# Antibody Fv variants against yeast ureidoglycolate lyase

The target was ureidoglycolate lyase (DAL3) from Saccharomyces cerevisiae.

Target sequence: MVTVVAETLTKESFEEYGTIISPDEEISRMQNLEKGANQGTAIKLLQVSQVENKSTSKVPNWNLFRCFPQPHLNRVFTQGSNQAISHSIKVLEKHPCSTQTFVPMGRTSAEVAYLVVVAKEIGNKPDLSTLRAFTCLGNQAVTYGLGTWHAPMIVLGKEEHLDFSVLIYESLDPDRPEKDCVEEHYSDGDVCIII

Starting Fv, numbered sequentially along each chain: VH: QVQLVQSGAEVKKPGATVKISCKVSGYTFTDYFMHWVQQAPGKGLEWMGRINPNDGGTRYDPKFQGRVTITADTSTDTAYMELSSLRSEDTAVYYCARDRGYKYGYAFDIWGQGTLVTVSS VL: DIVMTQSPDSLAVSLGERATINCKSSQSVLWEDNNKNYLAWYQQKPGQPPKLLIYWASTKESGVPDRFSGSGSGTDFTLTISSLQAEDVAVYYCQQAWEGWTFGQGTKLEQL

Predicted structure:
């Protein structure tokens, strides 16, 4: 039985599990804000997230995920708020041969839009001693590192759904589904997140 | 008790088609892949193809591609293998076999009794 | 395509003696992520369908006698019968399950 309290998603807090695209963090760290791209109307930041491919595919898939909040999560959340809402994790999964990037669509930078739950690996299973959960804003994207264990995407907020554009390299071998996804299942109450 | 019961022996002429059945009992037919294996007299085992009974998805060995059709009827828990344009070298015993998936290394744990097909001119 | 090659093609062993059958794959069947070898061994007696002995290269199927064992990794695998019994006279096949399914040509084991 493991219980963790969700924390604010930041580049530093997530770095053991992957990378994130966090525009406000990136801009706030810049010493010089030149609009040198797009004929002077954009600031271009290079290499803000890392993508890796160890699959047999040379071409990534852009998938669309329409995600729905569970009834107890269909409410407003705020960063740093302790609402004492419990959520049970029934499955953690990993993608052994690719990073996976989730880019949310349809929420503002002021909204807590989704929850990311991650763990490192021990013995080809999730190391629950490293389990962490992060509340994510509508303008933040996450890239799970190669082989990072994570929960299926968890939507927060009053909206009926949250769409994600998802980038991943997949073998799509129907005979060897473990090349794309490995799952570990948990009983109700064994792995819990307090939000 | 898990069983795979195949249809009986057949004698065919060159150019004909044979369709062999494999009736499943003792487990949920749609939970596991079903494979077909050829064994010519005095020869080794050759994989022909497989079906996922859950969605009807198939894969075939290139040696048999174009001549073999594997199907599943989930209403009768029966898999079928149809081999067309028969040749004398297709004279063989044909087996169906169950694959329990990743946990068991995709190995074939239960086999049908085999169906002898004799192709003679 | 992964080619599976067994050696020897036939083997004669006295009762109570050790029998060793080798299997070589043309490419590795070890997946480093799970540290498992996608390899199985089967026994086939005359007039019978094959019987699964070993999966994951070294894991015995339920009901298989303790005298049977599998070993090896990557491209080189071995089936060992530690003390041959009369009922072990059969043809033995290895099979890779890493990329599709491919059987070795078989090894005929006879009583010397």
């Amino acid at each position: 039985m493991v219980t963790v309290v969700a924390e604010t998603l930041t580049k530093e807090s997530f770095e053991e599990y992957g990378t994130i695209i966090s525009p406000d963090e990136e801009i706030s760290r810049m010493q010089n804000l030149e609009k040198g791209a797009n004929q002077g109307t954009a600031i271009k930041l290079l290499q803000v997230s890392q993508v890796e491919n160890k699959s047999t595919s040379k071409v990534p898939n852009w998938n669309l995920f329409r995600c729905f909040p569970q009834p107890h999560l269909n409410r407003v959340f705020t960063q740093g708020s302790n609402q004492a809402i419990s959520h049970s994790i029934k499955v953690l999964e990993k993608h052994p041969c690719s990073t996976q990037t989730f880019v949310p669509m349809g929420r503002t930078s002021a909204e807590v839009a989704y929850l990311v739950v991650v763990a490192k690996e021990i013995g080809n299973k999730p190391d629950l001693s490293t389990l962490r959960a992060f509340t994510c804003l509508g303008n933040q994207a996450v890239t799970y590192g190669l082989g990072t264990w994570h929960a299926p995407m968890i939507v927060l907020g009053k909206e009926e759904h949250l769409d994600f554009s998802v980038l991943i390299y997949e073998s799509l071998d129907p005979d060897r589904p473990e090349k794309d996804c490995v799952e570990e299942h948990y009983s109700d109450g064994d792995v819990c997140i307090i939000i | 008790q898990v069983q795979l019961v195949q249809s009986g022996a057949e004698v065919k002429k060159p150019g004909a088609t044979v369709k062999i059945s494999c009736k499943v009992s003792g487990y949920t037919f749609t939970d596991y892949f079903m494979h077909w294996v050829q064994q010519a007299p005095g020869k080794g085992l050759e994989w022909m193809g497989r079906i996922n009974p859950n969605d009807g998805g198939t894969r075939y060995d290139p040696k048999f591609q174009g001549r073999v059709t594997i199907t599943a009827d989930t209403s009768t828990d029966t898999a079928y293998m149809e081999l067309s344009s028969l040749r004398s070298e297709d004279t063989a015993v044909y087996y169906c076999a169950r694959d329990r998936g990743y946990k068991y290394g995709y190995a074939f744990d239960i086999w049908g009794q085999g169906t002898l097909v004799t192709v003679s001119s | 395509d992964i080619v599976m090659t067994q050696s020897p093609d036939s083997l004669a062993v006295s009762l109570g003696e050790r029998a060793t059958i080798n299997c070589k794959s043309s490419q590795s069947v070890l997946w480093e992520d799970n540290n498992k070898n996608y390899l199985a061994w089967y026994q086939q007696k005359p007039g019978q369908p094959p019987k699964l002995l070993i999966y994951w290269a070294s894991t015995k199927e339920s009901g298989v006698p303790d005298r049977f064992s599998g070993s090896g990794s990557g491209t080189d695998f071995t089936l060992t019968i530690s003390s041959l019994q009369a009922e072990d006279v059969a043809v033995y096949y290895c099979q890779q399950a890493w990329e599709g399914w491919t059987f070795g040509q078989g090894t005929k084991l006879e009583q010397l």

All structures and effects on binding were predicted by computation, and none was measured.

## Step 1: VH Y106->E / VL W31->E

Two aromatic residues, in CDR-H3 and CDR-L1, became glutamates. The starting design, which served as the template, had no reliable placement on the target, so their contacts were unknown. In this variant, predicted recognition of the target was poorer, and the template was kept. The variant could not be placed reliably either, and the two effects could not be separated.

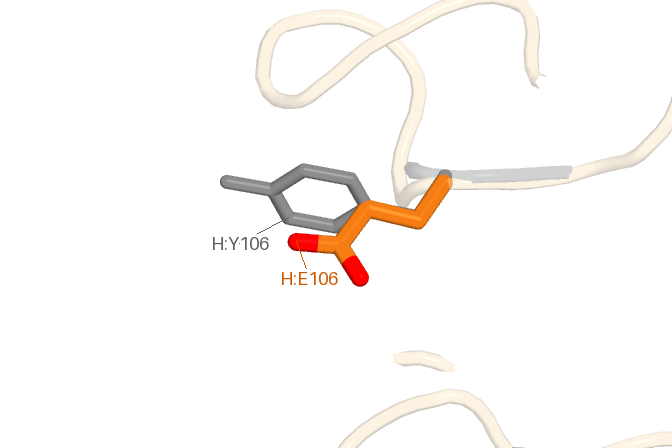
VH Y106->E, with the old binder laid onto the new pose, the old side chain gray and the new one orange; target residues, blue in close-ups, are too distant to appear. These views use one predicted model apiece and draw its polar contacts as dashes; the text counts only contacts that most of the models share.

## Step 2: VH Y106->R

The same tyrosine, its partners unknown, was changed alone to arginine. For Y106->R, computed binding was lower, and the substitution was dropped. The pose remained uncertain, so contacts offered no explanation.

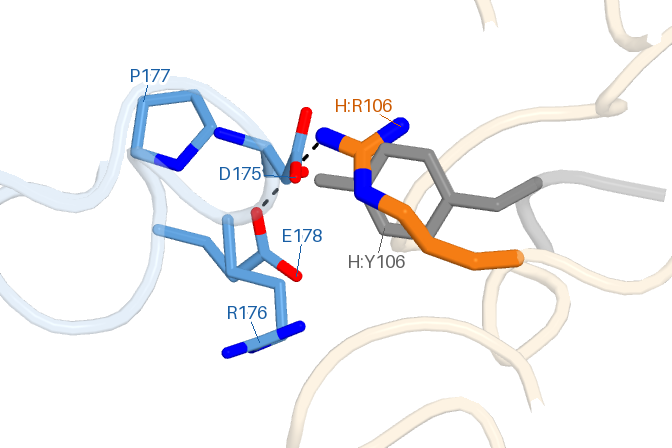
VH Y106->R with target D175, R176, P177 and E178.

## Step 3: VH R59->I / VL E99->N

This step neutralized an arginine in CDR-H2 and a glutamate in CDR-L3, neither with assignable contacts. The pair seemed to leave predicted affinity lower, and the template stayed. No dependable pose emerged to show which substitution was responsible.

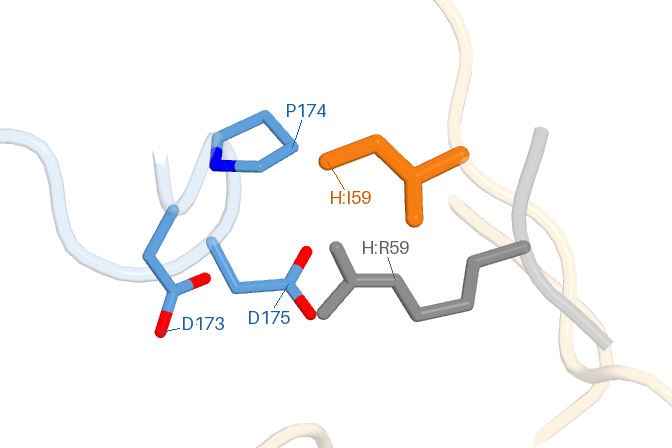
VH R59->I with target D173, P174 and D175.

## Step 4: VL A97->Y / VL E99->D

In CDR-L3, where contacts were still undefined, an alanine became tyrosine and a glutamate was shortened to aspartate. In this variant, modelled recognition was better, and it became the template.

The Fv now had a credible pose, with a backbone hydrogen bond between VL Y97 and target R176, while VL D99 only grazed that arginine. The pair may have helped shape the loop around R176, although neither substitution could be credited alone.

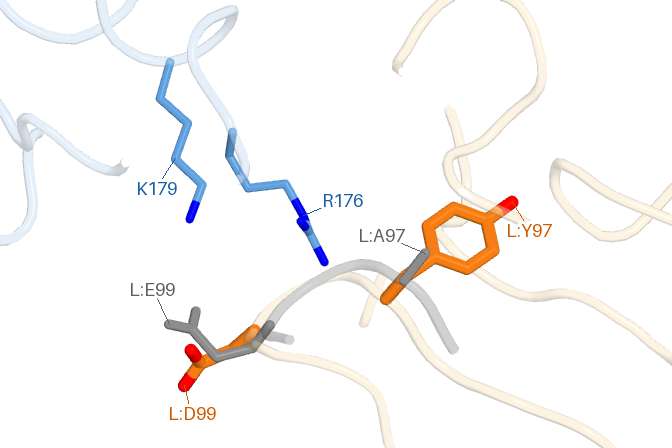
VL A97->Y / VL E99->D with target R176 and K179.

## Step 5: VH Y102->N

VH Y102 in CDR-H3, which lay against target E178, was replaced by asparagine. For Y102->N, predicted binding was far lower, and the template was retained. The variant had no trustworthy pose. A small amide probably could not replace the broad surface that the ring offered to the glutamate.

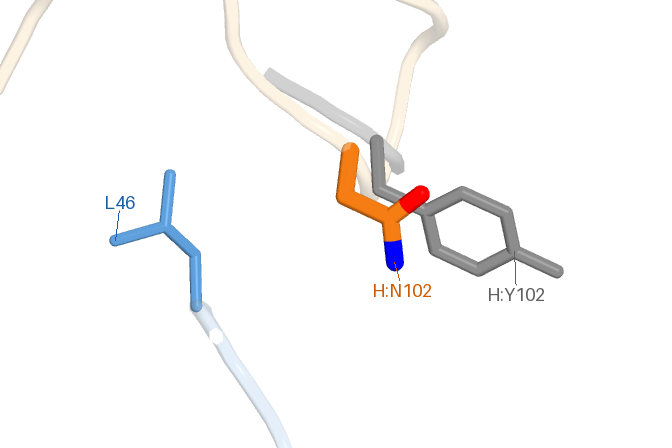
VH Y102->N with target L46, the old binder laid onto the new pose.

## Step 6: VH Y106->F

VH Y106 rested against target R176 and E178 and hydrogen-bonded to the latter. Phenylalanine kept its ring but removed the hydroxyl. This appeared to leave computed affinity far lower, and it was not carried forward.

The placement of the Fv became uncertain. Since only the hydroxyl had gone, its bond to target E178 was likely an important anchor.

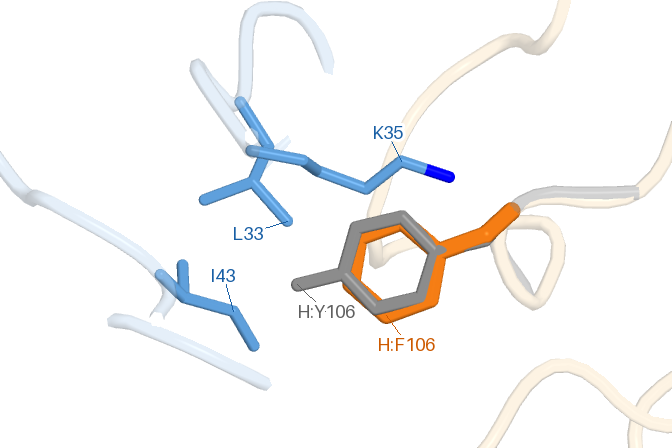
VH Y106->F with target L33, K35 and I43, the old binder laid onto the new pose.

## Step 7: VH F33->Y / VL G100->V

VH F33 in CDR-H1, in marginal contact with target P174 and D175, gained a hydroxyl. VL G100 in CDR-L3, which had a backbone hydrogen bond with target R176, became valine. In this variant, predicted recognition was better, and it became the template.

VH Y33 hydrogen-bonded to target D175, and VL V100 kept the backbone bond. Elsewhere, VL W98 gained a backbone hydrogen bond with target K179, and VH R59 formed a salt bridge with target D173 while approaching the like-charged target R176. Both the new hydroxyl and a stiffer CDR-L3 may have contributed.

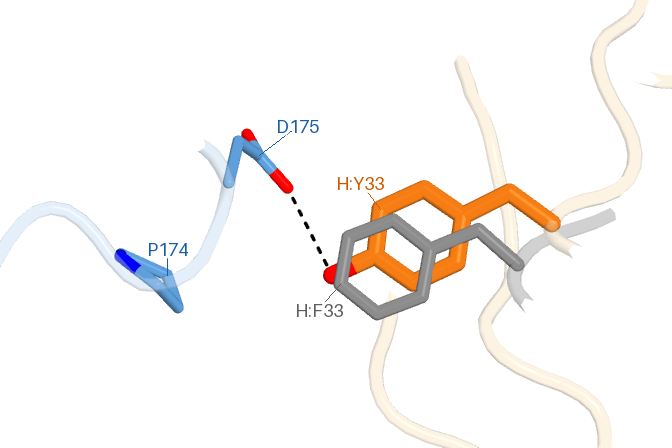
VH F33->Y with target P174 and D175.

## Step 8: VH Y33->F / VL V100->I

VH Y33, hydrogen-bonded to target D175, returned to phenylalanine, while VL V100, with its backbone bond to target R176, grew to isoleucine. For this pair, modelled binding was lower, and the template was unchanged.

VL I100 preserved the backbone bond, whereas VH F33 touched target D175 without a hydrogen bond. That loss was a plausible cause, but the bulkier isoleucine could not be excluded.

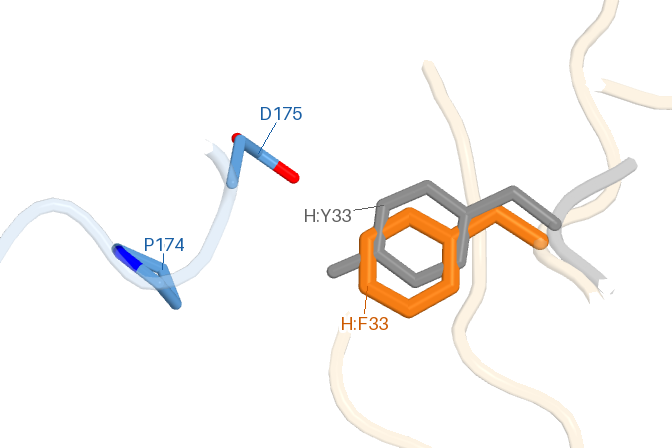
VH Y33->F with target P174 and D175.

## Step 9: VH R50->D

VH R50 in CDR-H2 formed a salt bridge with target D175, and aspartate reversed its charge. R50->D seemed to leave expected affinity far lower, and it was set aside. No reliable pose remained, probably because an attraction to this acidic loop had become a repulsion.

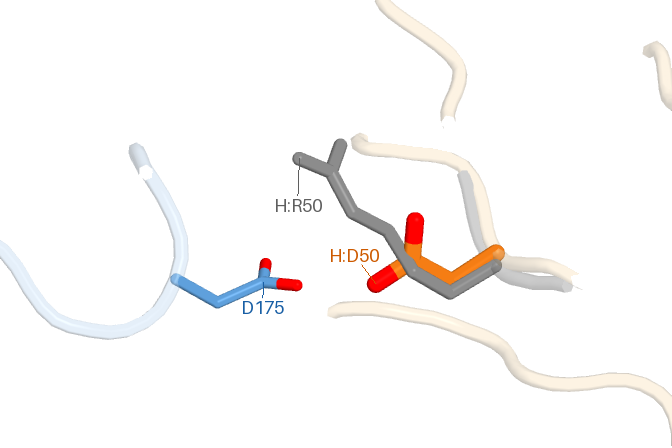
VH R50->D with target D175, the old binder laid onto the new pose.

## Step 10: VH Y33->F / VH R50->H

Two partners of target D175 changed together: the hydrogen-bonding VH Y33 and the salt-bridging VH R50. In this variant, computed recognition was far poorer, and the template stayed.

The Fv could not be positioned with confidence. Phenylalanine lacks a hydroxyl, and histidine is shorter than arginine and mostly neutral, so target D175 had presumably lost both interactions.

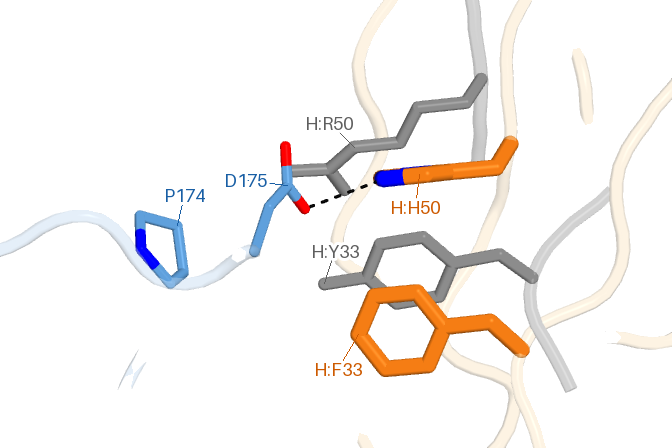
VH Y33->F / VH R50->H with target P174 and D175.

## Step 11: VL W31->K

VL W31 in CDR-L1, which sat against target P96, E178 and K179, became lysine. For W31->K, predicted binding was far lower, and the substitution was discarded. Its contacts could not be assigned. A flexible cation was probably a poor substitute for a ring against the proline, and target K179 may have repelled it.

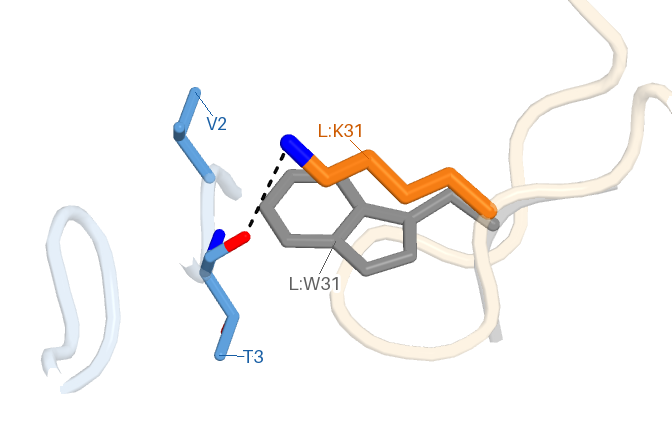
VL W31->K with target V2 and T3, the old binder laid onto the new pose.

## Step 12: VL W31->F

The same tryptophan, against target P96, E178 and K179, became phenylalanine. W31->F appeared to leave modelled affinity far higher, and the variant became the template.

VL F31 kept those neighbours and also reached target C97. VH Y33 now pressed against target D175 and VL Y38 against target R176, while VL W101 lost its contact with that arginine. The smaller ring probably fitted the patch better and let nearby residues settle.

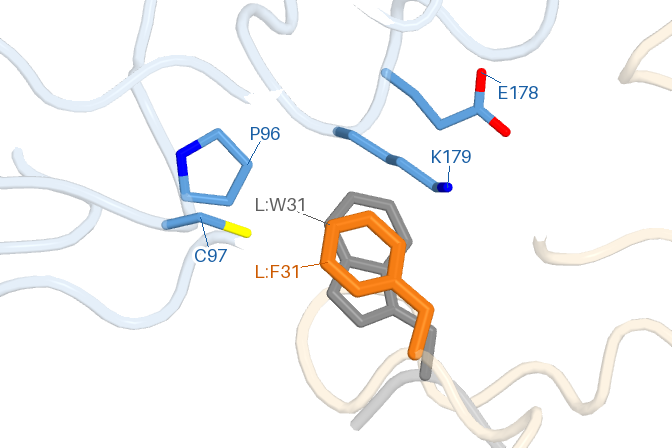
VL W31->F with target P96, C97, E178 and K179.

## Step 13: VH Y33->H

VH Y33, which lay against target D175 and hydrogen-bonded to it, became histidine. In the Y33->H variant, predicted recognition was essentially intact, and the template kept its tyrosine.

VH H33 only brushed target D175. However, VH Y106 gained contact with that aspartate and a hydrogen bond to its backbone, and VH R59 met target P174. These gains may have offset the loss.

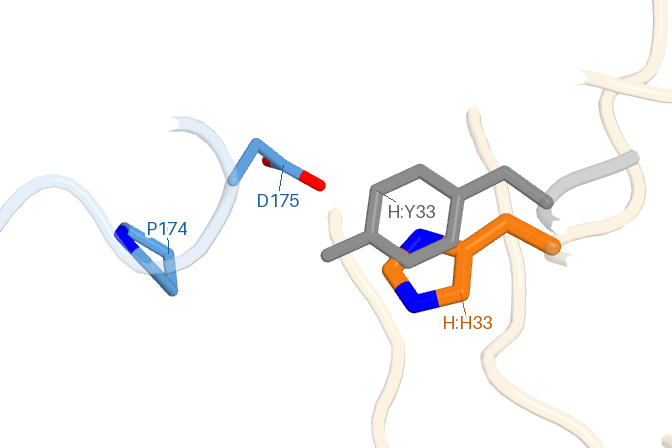
VH Y33->H with target P174 and D175.

## Step 14: VL Y38->D

VL Y38 in CDR-L1, which leaned on target R176 and hydrogen-bonded to target E178, became aspartate. For Y38->D, computed binding was far lower, and the template was kept.

VL D38 formed a salt bridge with target R176, as did VL E32 with target K54. However, the tyrosine's hydrogen bond was gone, VH Y106 no longer lay against target E178, and VL F31 lost target K179. The new charge pairs apparently could not compensate for the disrupted aromatic contacts.

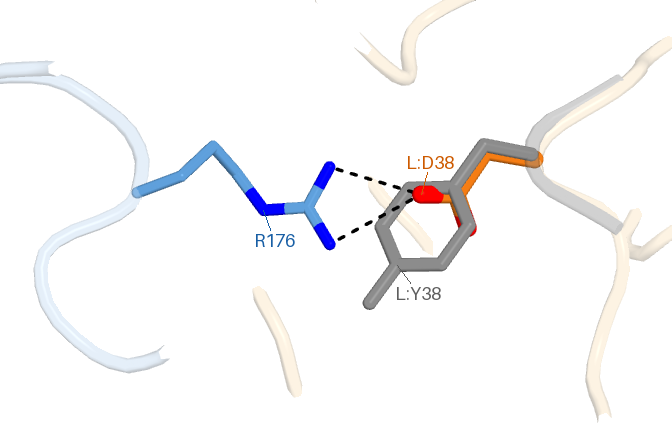
VL Y38->D with target R176, the old binder laid onto the new pose.

## VH F33->Y / VL W31->F / VL A97->Y / VL E99->D / VL G100->V

The best design was the template from step 12, which carried these substitutions. It had a confidently modelled interface and far better predicted binding than the start.

Final Fv: VH: QVQLVQSGAEVKKPGATVKISCKVSGYTFTDYYMHWVQQAPGKGLEWMGRINPNDGGTRYDPKFQGRVTITADTSTDTAYMELSSLRSEDTAVYYCARDRGYKYGYAFDIWGQGTLVTVSS VL: DIVMTQSPDSLAVSLGERATINCKSSQSVLFEDNNKNYLAWYQQKPGQPPKLLIYWASTKESGVPDRFSGSGSGTDFTLTISSLQAEDVAVYYCQQYWDVWTFGQGTKLEQL

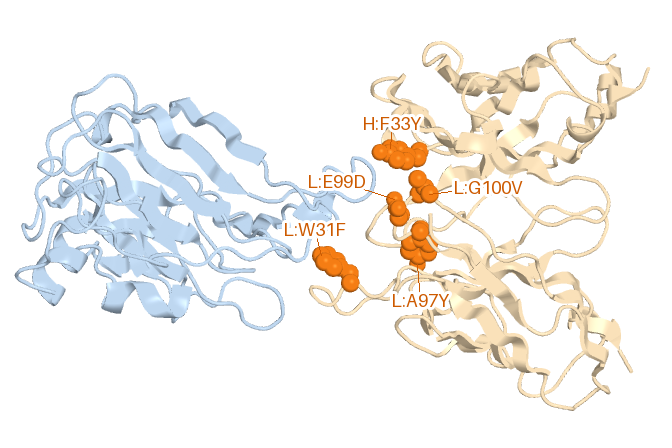
The whole final complex, with the target pale blue, the binder pale orange and side chains that differ from the start as orange spheres.

## What the predictions favored

The predictions favored a binder that surrounded the charged target stretch from D173 to K179. Target D175 was best served by arginine at VH 50, with tyrosine or histidine at VH 33, while VH R59 bridged to target D173 and D175. Around target R176 and E178, tyrosines were preferred at VH 102, VH 106 and VL 38, and the hydroxyl mattered at VH 106. CDR-L3 held target R176 through backbone hydrogen bonds at VL Y97, W98 and V100, although its individual side-chain preferences were not isolated. Against target P96 and C97, VL 31 favored an aromatic ring, with phenylalanine well ahead of tryptophan.

The predictions argued against removing the positive charge at VH 50 and against trading the rings at VH 102, VH 106, VL 31 or VL 38 for charged or small polar side chains, even where a new salt bridge could form.